How can a binder cover a patch of greasy side chains while also satisfying the charges around it? That is the problem posed by this largely helical site on a STAS domain-containing protein from Actinomycetes. The binder is a nanobody, and numbering runs sequentially along each chain. Every structure and binding verdict here comes from computation, not experiment.

Target: MLPLTDRPGWRAAGEISLLTRPAWERTLDRLARSDEETCHLELSAVTFVDVAGVSALAMTAQGLPQGRRIVLEEPPDTLRRVLDMFWPDLLSVEVMGR

Starting nanobody: QVQLVESGGGMVQPGGSLRLSCAASGFSFLMYPMSWVRRAPGKGPEWVSTIVGLGGNAYYADSVKGRFTISRDNAKNTLYLQMNSLKPEDTALYYCARVHVDRDDELTYDYWGQGTQVTVSS

Predicted complex (target, then binder):
């Protein structure tokens, strides 16, 4: 996970799965603790995300203070489909691309 | 190791109620949507209900809407199904299953319990 240089947020690459879950959760925790109104997750290099990884993101978004948003940039189709299926009303998450 | 153990099944008359439980262990229960799936005699598996980890979003098959309520206690790692107004067609082996998305992006279940029998007969 690398910090973005031109906007608040992080870039992920590879798989978000059981083996990488601790790194994913640390990134989400940093995002939740940020003072930024909007944080970005750049996901164009993410090749797979399991359902627990999507759940972690969704729960992080649900726990954000009022007015906070997460922008998902170029997420895998799996992530978008699972969010749409199980968290269709998650207003704090915006998907860009894909 | 992932383990799911169902209980609470039994025999009831039409119109009766039962509450099923599923004890989960070996994984981060909170992080997984969980489903009840049933298998009636001579039939394949039929999805009944799914609940996401936190915040209570629940989804139901049309055949059980208004009669069944799925819930979970994340502190006890336990999934529940409250079944009311039971009908003979609800007779089945009821399984607790962990939701999984496979590498082909299909929603499926990677772990199942052994099931608990519900029999609704007059």
């Amino acid at each position: 996970m690398l910090p973005l240089t031109d906007r608040p947020g992080w870039r992920a690459a590879g798989e978000i799965s059981l083996l990488t879950r601790p790194a994913w959760e640390r990134t989400l925790d940093r995002l939740a603790r940020s003072d930024e109104e909007t944080c970005h997750l750049e996901l164009s290099a993410v090749t797979f995300v399991d359902v627990a990884g999507v759940s972690a993101l969704a729960m992080t978004a649900q726990g954000l203070p009022q007015g906070r948003r997460i922008v998902l940039e170029e997420p895998p189709d799996t992530l978008r489909r699972v969010l749409d299926m199980f968290w269709p009303d998650l207003l704090s998450v915006e998907v860009m691309g894909r | 190791q992932v383990q799911l153990v169902e209980s609470g099944g039994g025999m009831v008359q039409p119109g009766g109620s039962l509450r099923l439980s599923c004890a989960a262990s070996g994984f981060s229960f909170l992080m997984y949507p969980m489903s009840w799936v049933r298998r009636a005699p001579g039939k394949g598996p039929e999805w009944v209900s799914t609940i996401v980890g936190l915040g209570g979003n629940a989804y139901y098959a049309d055949s059980v809407k208004g009669r069944f309520t799925i819930s979970r206690d994340n502190a006890k790692n336990t999934l529940y199904l409250q079944m009311n107004s039971l009908k003979p067609e609800d007779t089945a082996l009821y399984y607790c299953a962990r939701v999984h998305v496979d590498r082909d992006d299909e929603l499926t279940y990677d772990y199942w319990g052994q099931g608990t029998q519900v029999t609704v007969s007059s």

Each design makes substitutions in the current lead, initially the starting nanobody.

Problem: Binder L30 rests on target M59, Y32 meets target V51 and A52, and D105 hydrogen-bonds to target T78 and, through its backbone, R81. What does L30E/Y32F/D105M do?

Solution: It is predicted to diminish binding. E30 only grazes target M59, F32 keeps both contacts, and M105 lies against target D77, T78 and R81 without either hydrogen bond. Lost packing and lost bonds may both contribute.

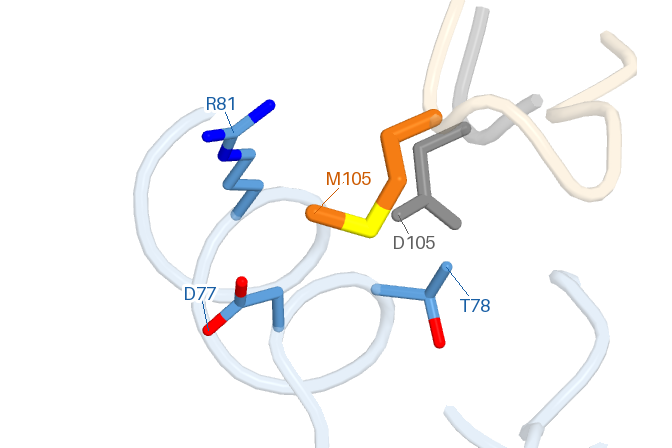
D105M beside target D77, T78 and R81, with the old side chain gray, the new one orange and target residues blue. In every panel, a dashed line is a polar contact in that particular model; the text goes by what most predictions agree on, which may be fewer bonds.

Problem: Binder T50 and Y59 touch target F86, Y59 also hydrogen-bonding to its backbone, while L54 meets target M59. How does T50Q/L54Y/Y59W fare?

Solution: It is a far poorer predicted binder, with no reliable pose. Three larger side chains may overcrowd the CDR2 contact.

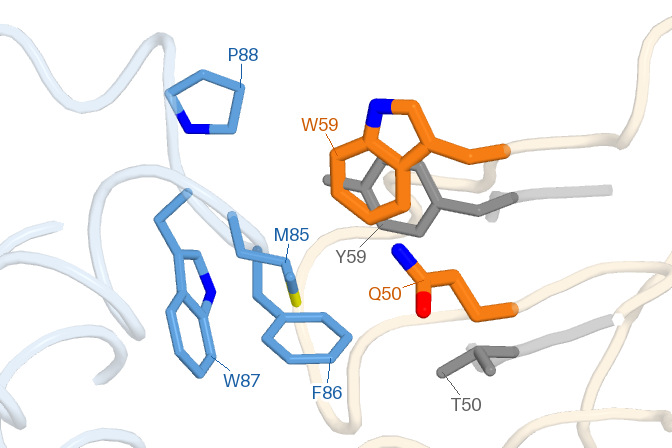
Y59W and T50Q near target M85, F86, W87 and P88.

Problem: Binder P33 sits against target V51 and F86, D102 brushes target F48, and D105 bonds to target T78 and R81. What follows from P33D/D102R/D105F?

Solution: The predicted loss is large, and the placement is uncertain. A carboxylate against nonpolar side chains is one plausible cost.

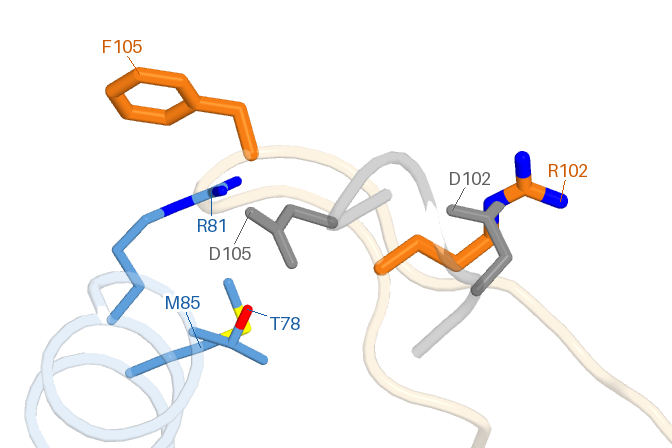
D105F and D102R overlaid on the lead's pose, near target T78, R81 and M85.

Problem: Binder G53 grazes target M59, V101 touches target T78, and R103 contacts target F48 and forms a salt bridge with target E15. What about G53W/V101I/R103V?

Solution: It underperforms badly in silico, yielding no convincing complex. Valine cannot pair with glutamate, and tryptophan may not fit where glycine sits.

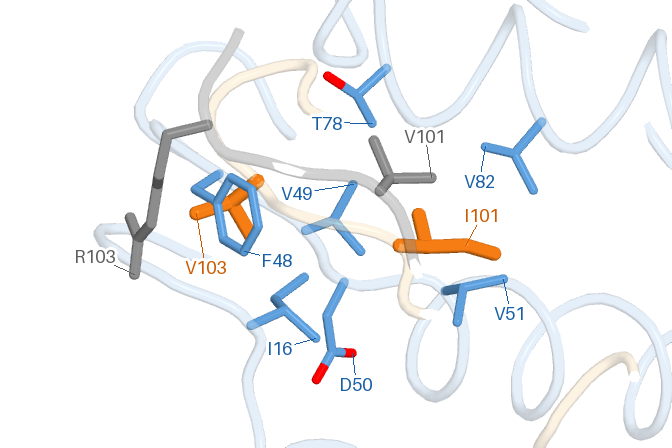
V101I and R103V overlaid on the lead's pose, near target F48, V51, T78 and V82.

Problem: Binder V52 nestles against target F86 and W87, Y59 bonds to target F86, and V101 meets target T78. How does V52I/Y59M/V101Y compare?

Solution: It is predicted to impair binding severely, and no dependable pose emerges. Methionine lacks the bonding hydroxyl, and the other substitutions may add too much bulk.

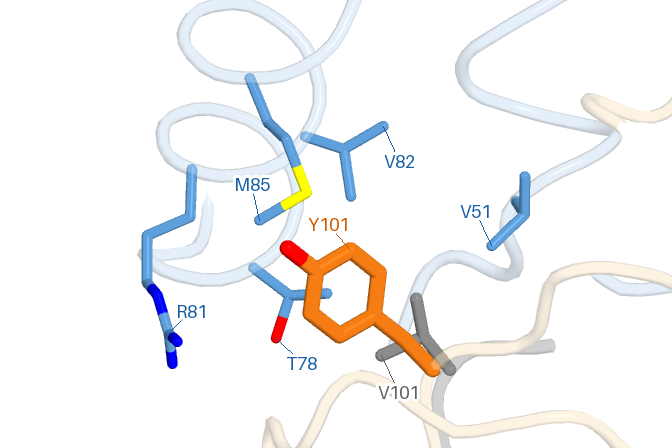
V101Y among target V51, T78, R81, V82 and M85.

Problem: Binder Y32 and P33 share target V51, while G53 skims target M59. What does Y32F/P33L/G53E bring?

Solution: It brings a large predicted loss, with the binding mode unresolved. Replacing proline and glycine could reshape both CDR1 and CDR2.

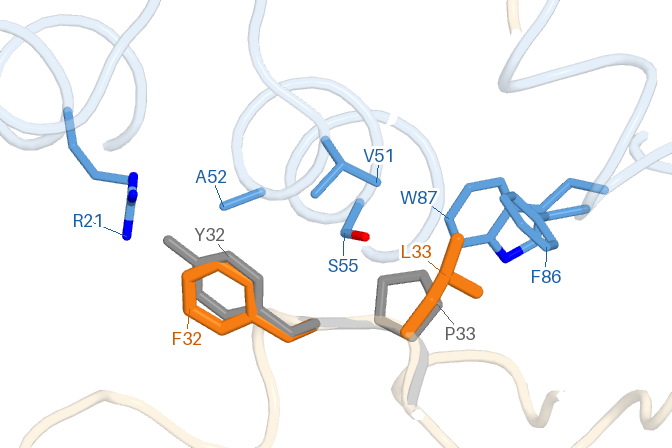
P33L and Y32F overlaid on the lead's pose, near target V51, A52 and F86.

Problem: Binder Y32 covers target V51 and A52, R103 pairs with target E15, and D105 bonds to target T78. What happens with Y32K/R103K/D105S?

Solution: This is a much poorer predicted binder that cannot be placed confidently. Trading an aromatic ring for a charge over nonpolar residues may be part of the reason.

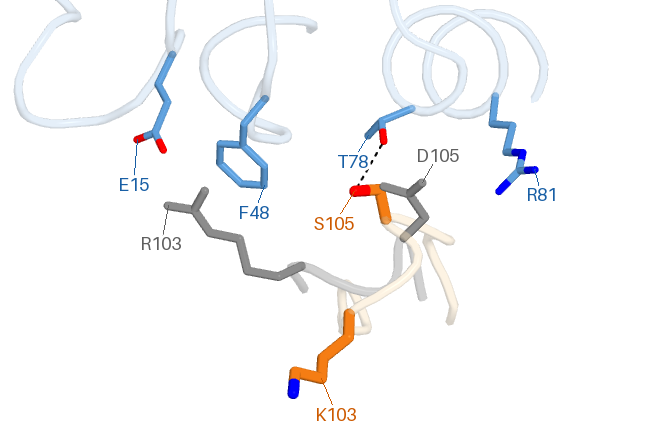
D105S and R103K with target E15, F48, T78 and R81.

Problem: Binder Y32, P33 and L54 together cover target V51, A52, F86 and M59. Where does Y32R/P33G/L54G land?

Solution: It greatly underperforms in silico, without a trustworthy pose. The glycines remove packing surface and probably loosen the loops.

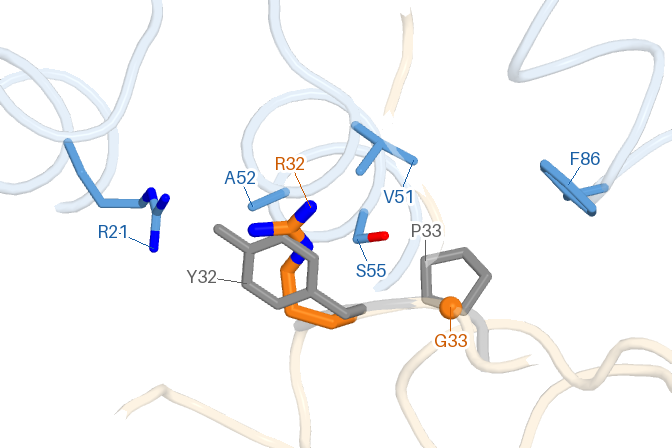
Y32R and P33G overlaid on the lead's pose, near target V51, A52 and F86.

Problem: Binder M31 lies along target A52, S55 and A56, V52 meets target F86 and W87, and R103 pairs with target E15. What comes of M31W/V52E/R103H?

Solution: It is predicted to diminish binding sharply, leaving the geometry uncertain. Burying glutamate against two aromatic rings is a likely penalty, though the other substitutions may matter too.

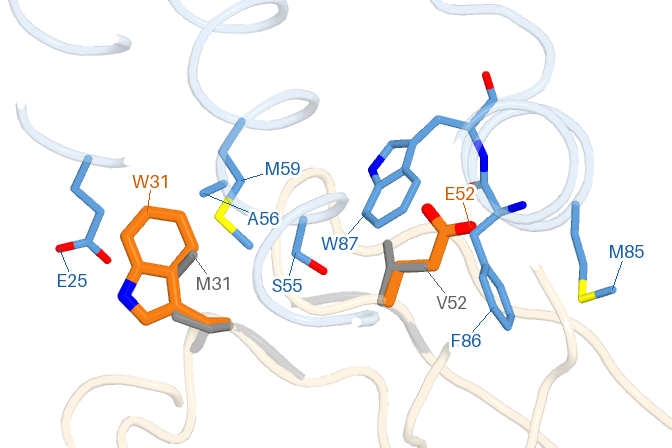
M31W and V52E overlaid on the lead's pose, near target S55, A56, F86 and W87.

Problem: Binder M31 and L54 touch the target helix spanning A52 to M59, and N57 hydrogen-bonds to the backbone of target F86. How does M31L/L54I/N57R fare?

Solution: It is predicted to improve binding and becomes the current lead. L31 keeps a backbone hydrogen bond to target S55 and reaches target R21 and M59, while I54 retains the M59 contact. R57 exchanges the F86 bond for contact with target P88 and a salt bridge to target D89. Adding a charge pair while conserving nonpolar packing plausibly explains the gain.

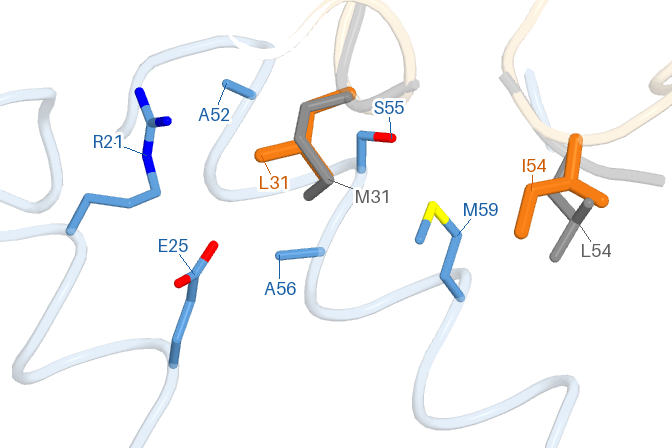
M31L and L54I near target R21, A52, S55, A56 and M59.

Problem: Binder L31 and Y32 share target A52, and L107 leans on target M85 and F86. What does L31Y/Y32V/L107R do?

Solution: It produces a large predicted loss and no credible pose. Arginine probably suits the methionine and phenylalanine poorly, and CDR1 may lose its fit.

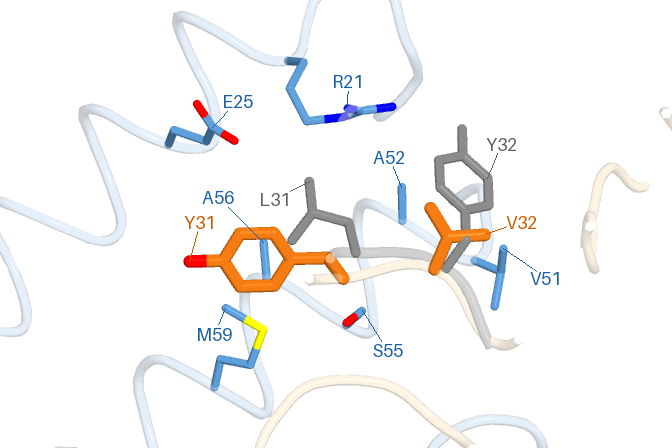
L31Y and Y32V overlaid on the lead's pose, near target V51, A52, S55 and M59.

Problem: Binder L31 touches target A52 and A56, while P33 and L107 both contact target F86. What about L31V/P33V/L107G?

Solution: It is a far poorer predicted binder, with no settled placement. No charge is added, which suggests that shape and coverage matter as well.

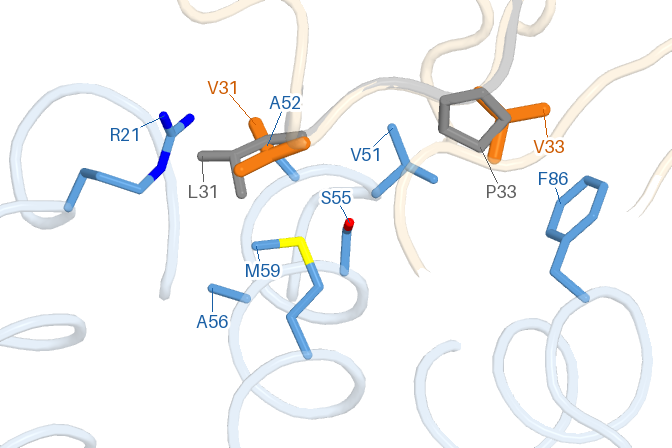
L31V and P33V overlaid on the lead's pose, near target V51, A52, A56 and F86.

Problem: Binder S28 has no steady partner, H100 grazes target V51, and D105 bonds to target T78 and R81. What follows from S28D/H100F/D105A?

Solution: It is predicted to boost binding greatly and becomes the current lead. D28 and F100 gain no contacts. A105 loses the bond to target T78 but fits against target D77 and T78, keeping its backbone bond to target R81. Binder V101 gains target F48 and V82, and L107 gains target R81, although some contacts elsewhere lapse, including L31 with target M59. A small nonpolar side chain in place of an acid beside target D77 may let CDR3 settle closer, but no substitution is tested alone.

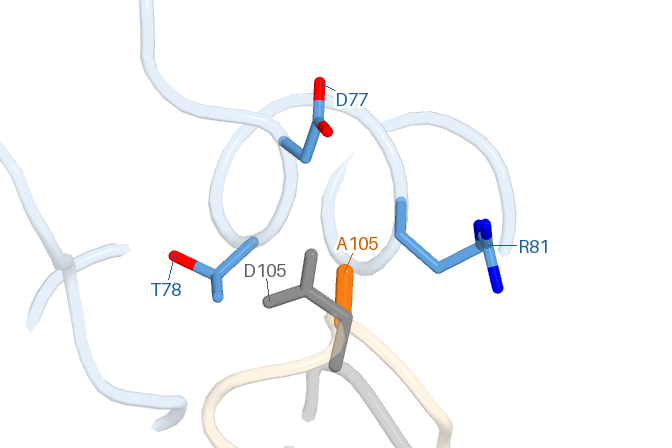
D105A beside target D77, T78 and R81.

Problem: Binder Y32 touches target A52, Y59 bonds to target F86, and A105 abuts target D77 and T78. How does Y32F/Y59F/A105Q compare?

Solution: It is predicted to impair binding greatly. F59 still touches target F86 but cannot hydrogen-bond to it. Q105 adds packing against target R81, while binder V101 loses target F48, D50 and T78. The missing hydroxyl, a displaced CDR3 or both could be responsible.

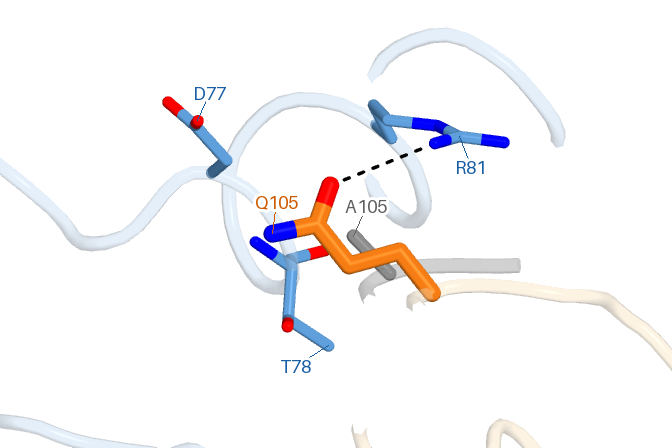
A105Q beside target D77, T78 and R81.

Problem: Binder F100 skims target V51, R103 engages target E15 and F48, and T108 has no lasting contact. What happens with F100H/R103Y/T108G?

Solution: Predicted binding is about the same, so the lead stays. Y103 hydrogen-bonds to target E15 and lies against both E15 and F48, apparently making up for the salt bridge.

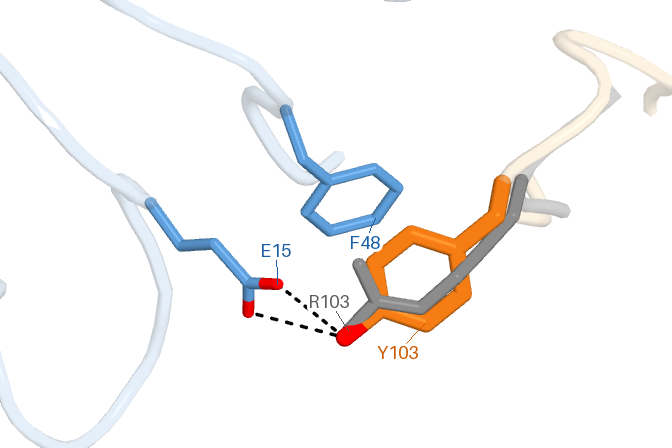
R103Y with target E15 and F48.

Problem: Binder Y32 meets target A52, while R57 and E106 form salt bridges with target D89 and R81, respectively. What does Y32F/R57K/E106D bring?

Solution: It roughly ties in silico and is not carried forward. F32 and K57 preserve their contacts. The shorter D106 loses its salt bridge, suggesting that this pair is dispensable.

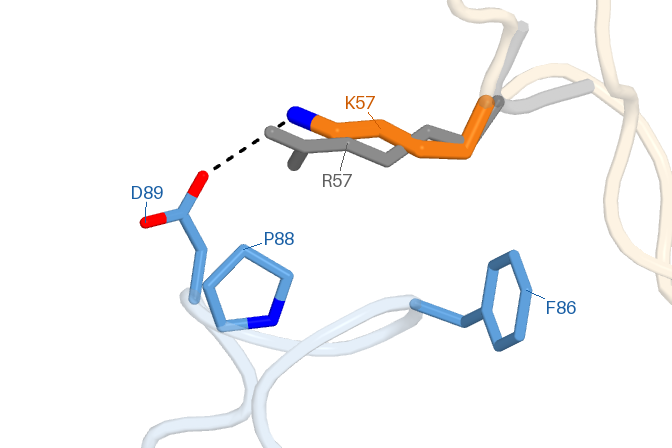
R57K near target F86, P88 and D89.

Problem: Binder D28 lacks a steady partner, F100 brushes target V51, and A105 touches target D77 and T78. Where does D28T/F100H/A105V land?

Solution: Predicted binding hardly changes, and the lead stands. T28 grazes target R21, and V105 contacts target D77, T78 and R81 without the backbone bond. Binder D28 and F100 therefore seem inessential, and position 105 appears to accept another small nonpolar residue.

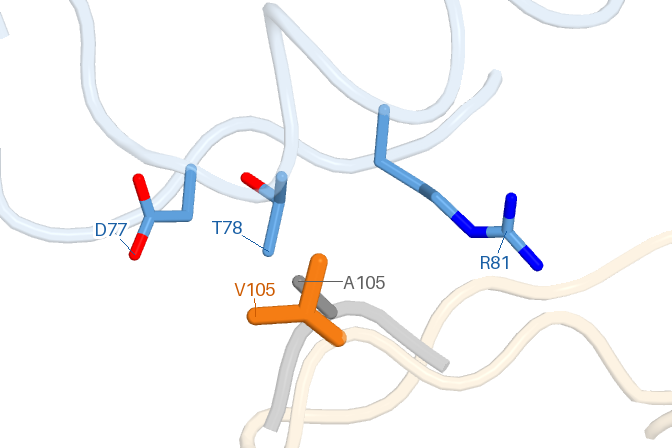
A105V beside target D77, T78 and R81.

Problem: Binder I54 rests on target M59, Y59 bonds to target F86, and A105 meets target D77 and T78. What comes of I54F/Y59F/A105Q?

Solution: It is a poorer predicted binder. F54 additionally reaches target Q62, but the bond to target F86 disappears and binder V101 again loses target F48, D50 and T78. Y59F and A105Q appear only together, so their effects cannot be separated.

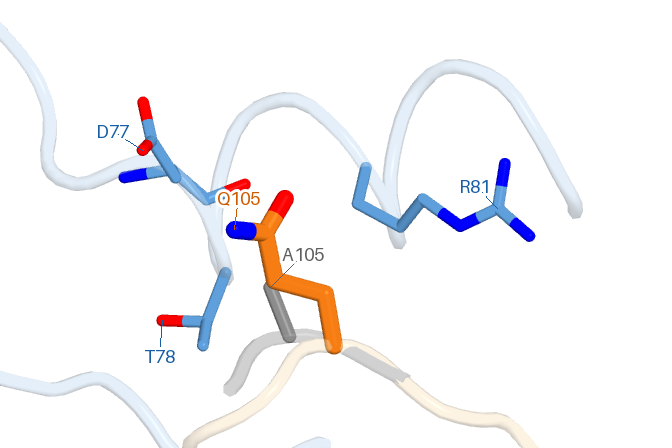
A105Q with target D77, T78 and R81.

Problem: Binder P33 sits against target V51 and F86, D102 skims target F48 and T78, and R103 engages target E15 and F48. How does P33G/D102Y/R103Y fare?

Solution: The predicted loss is large, and no reliable pose emerges. Since R103Y is tolerated in an earlier design, the likelier causes are lost proline packing, the bulk of Y102 or both.

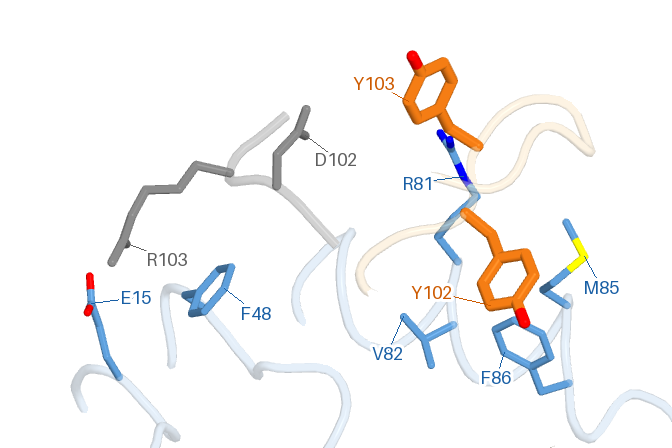
D102Y and R103Y overlaid on the lead's pose, near target E15, F48, R81 and M85.

The best design overall carries S28D/M31L/L54I/N57R/H100F/D105A. It is a far better predicted binder than the starting nanobody, with a confidently modelled interface.

Final nanobody: QVQLVESGGGMVQPGGSLRLSCAASGFDFLLYPMSWVRRAPGKGPEWVSTIVGIGGRAYYADSVKGRFTISRDNAKNTLYLQMNSLKPEDTALYYCARVFVDRDAELTYDYWGQGTQVTVSS

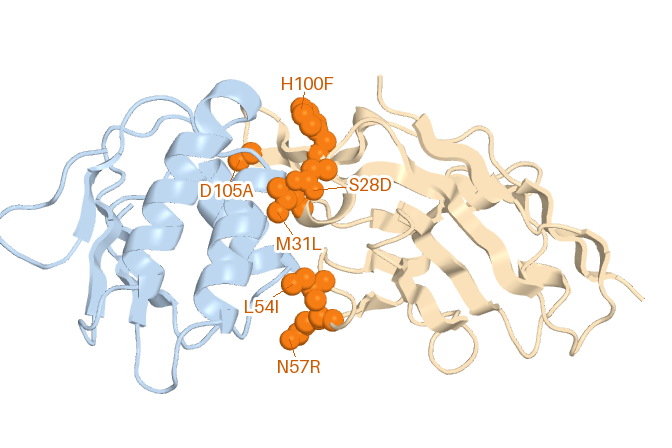
The final complex, with the target pale blue, the binder pale orange and side chains that differ from the start as orange spheres.

The predictions favor a snug, mostly nonpolar collar around target F86, built from binder P33, T50, V52, Y59, V99 and L107, with the Y59 hydroxyl bonding to the target backbone. Aliphatic residues at binder positions 31 and 54 and an aromatic ring at 32 suit the helix bearing target A52 and M59. In CDR3, the predictions favor alanine or valine at 105, with V101 seated against target F48, T78 and V82.

Around the rim, they favor arginine or lysine at binder position 57 for target D89, and arginine or tyrosine at 103 for target E15. Designs that replace binder P33, put charges at 32, 52 or 107, remove the Y59 hydroxyl or place a long side chain at 105 all underperform in silico. Because the substitutions come in groups, each of these cautions remains an inference.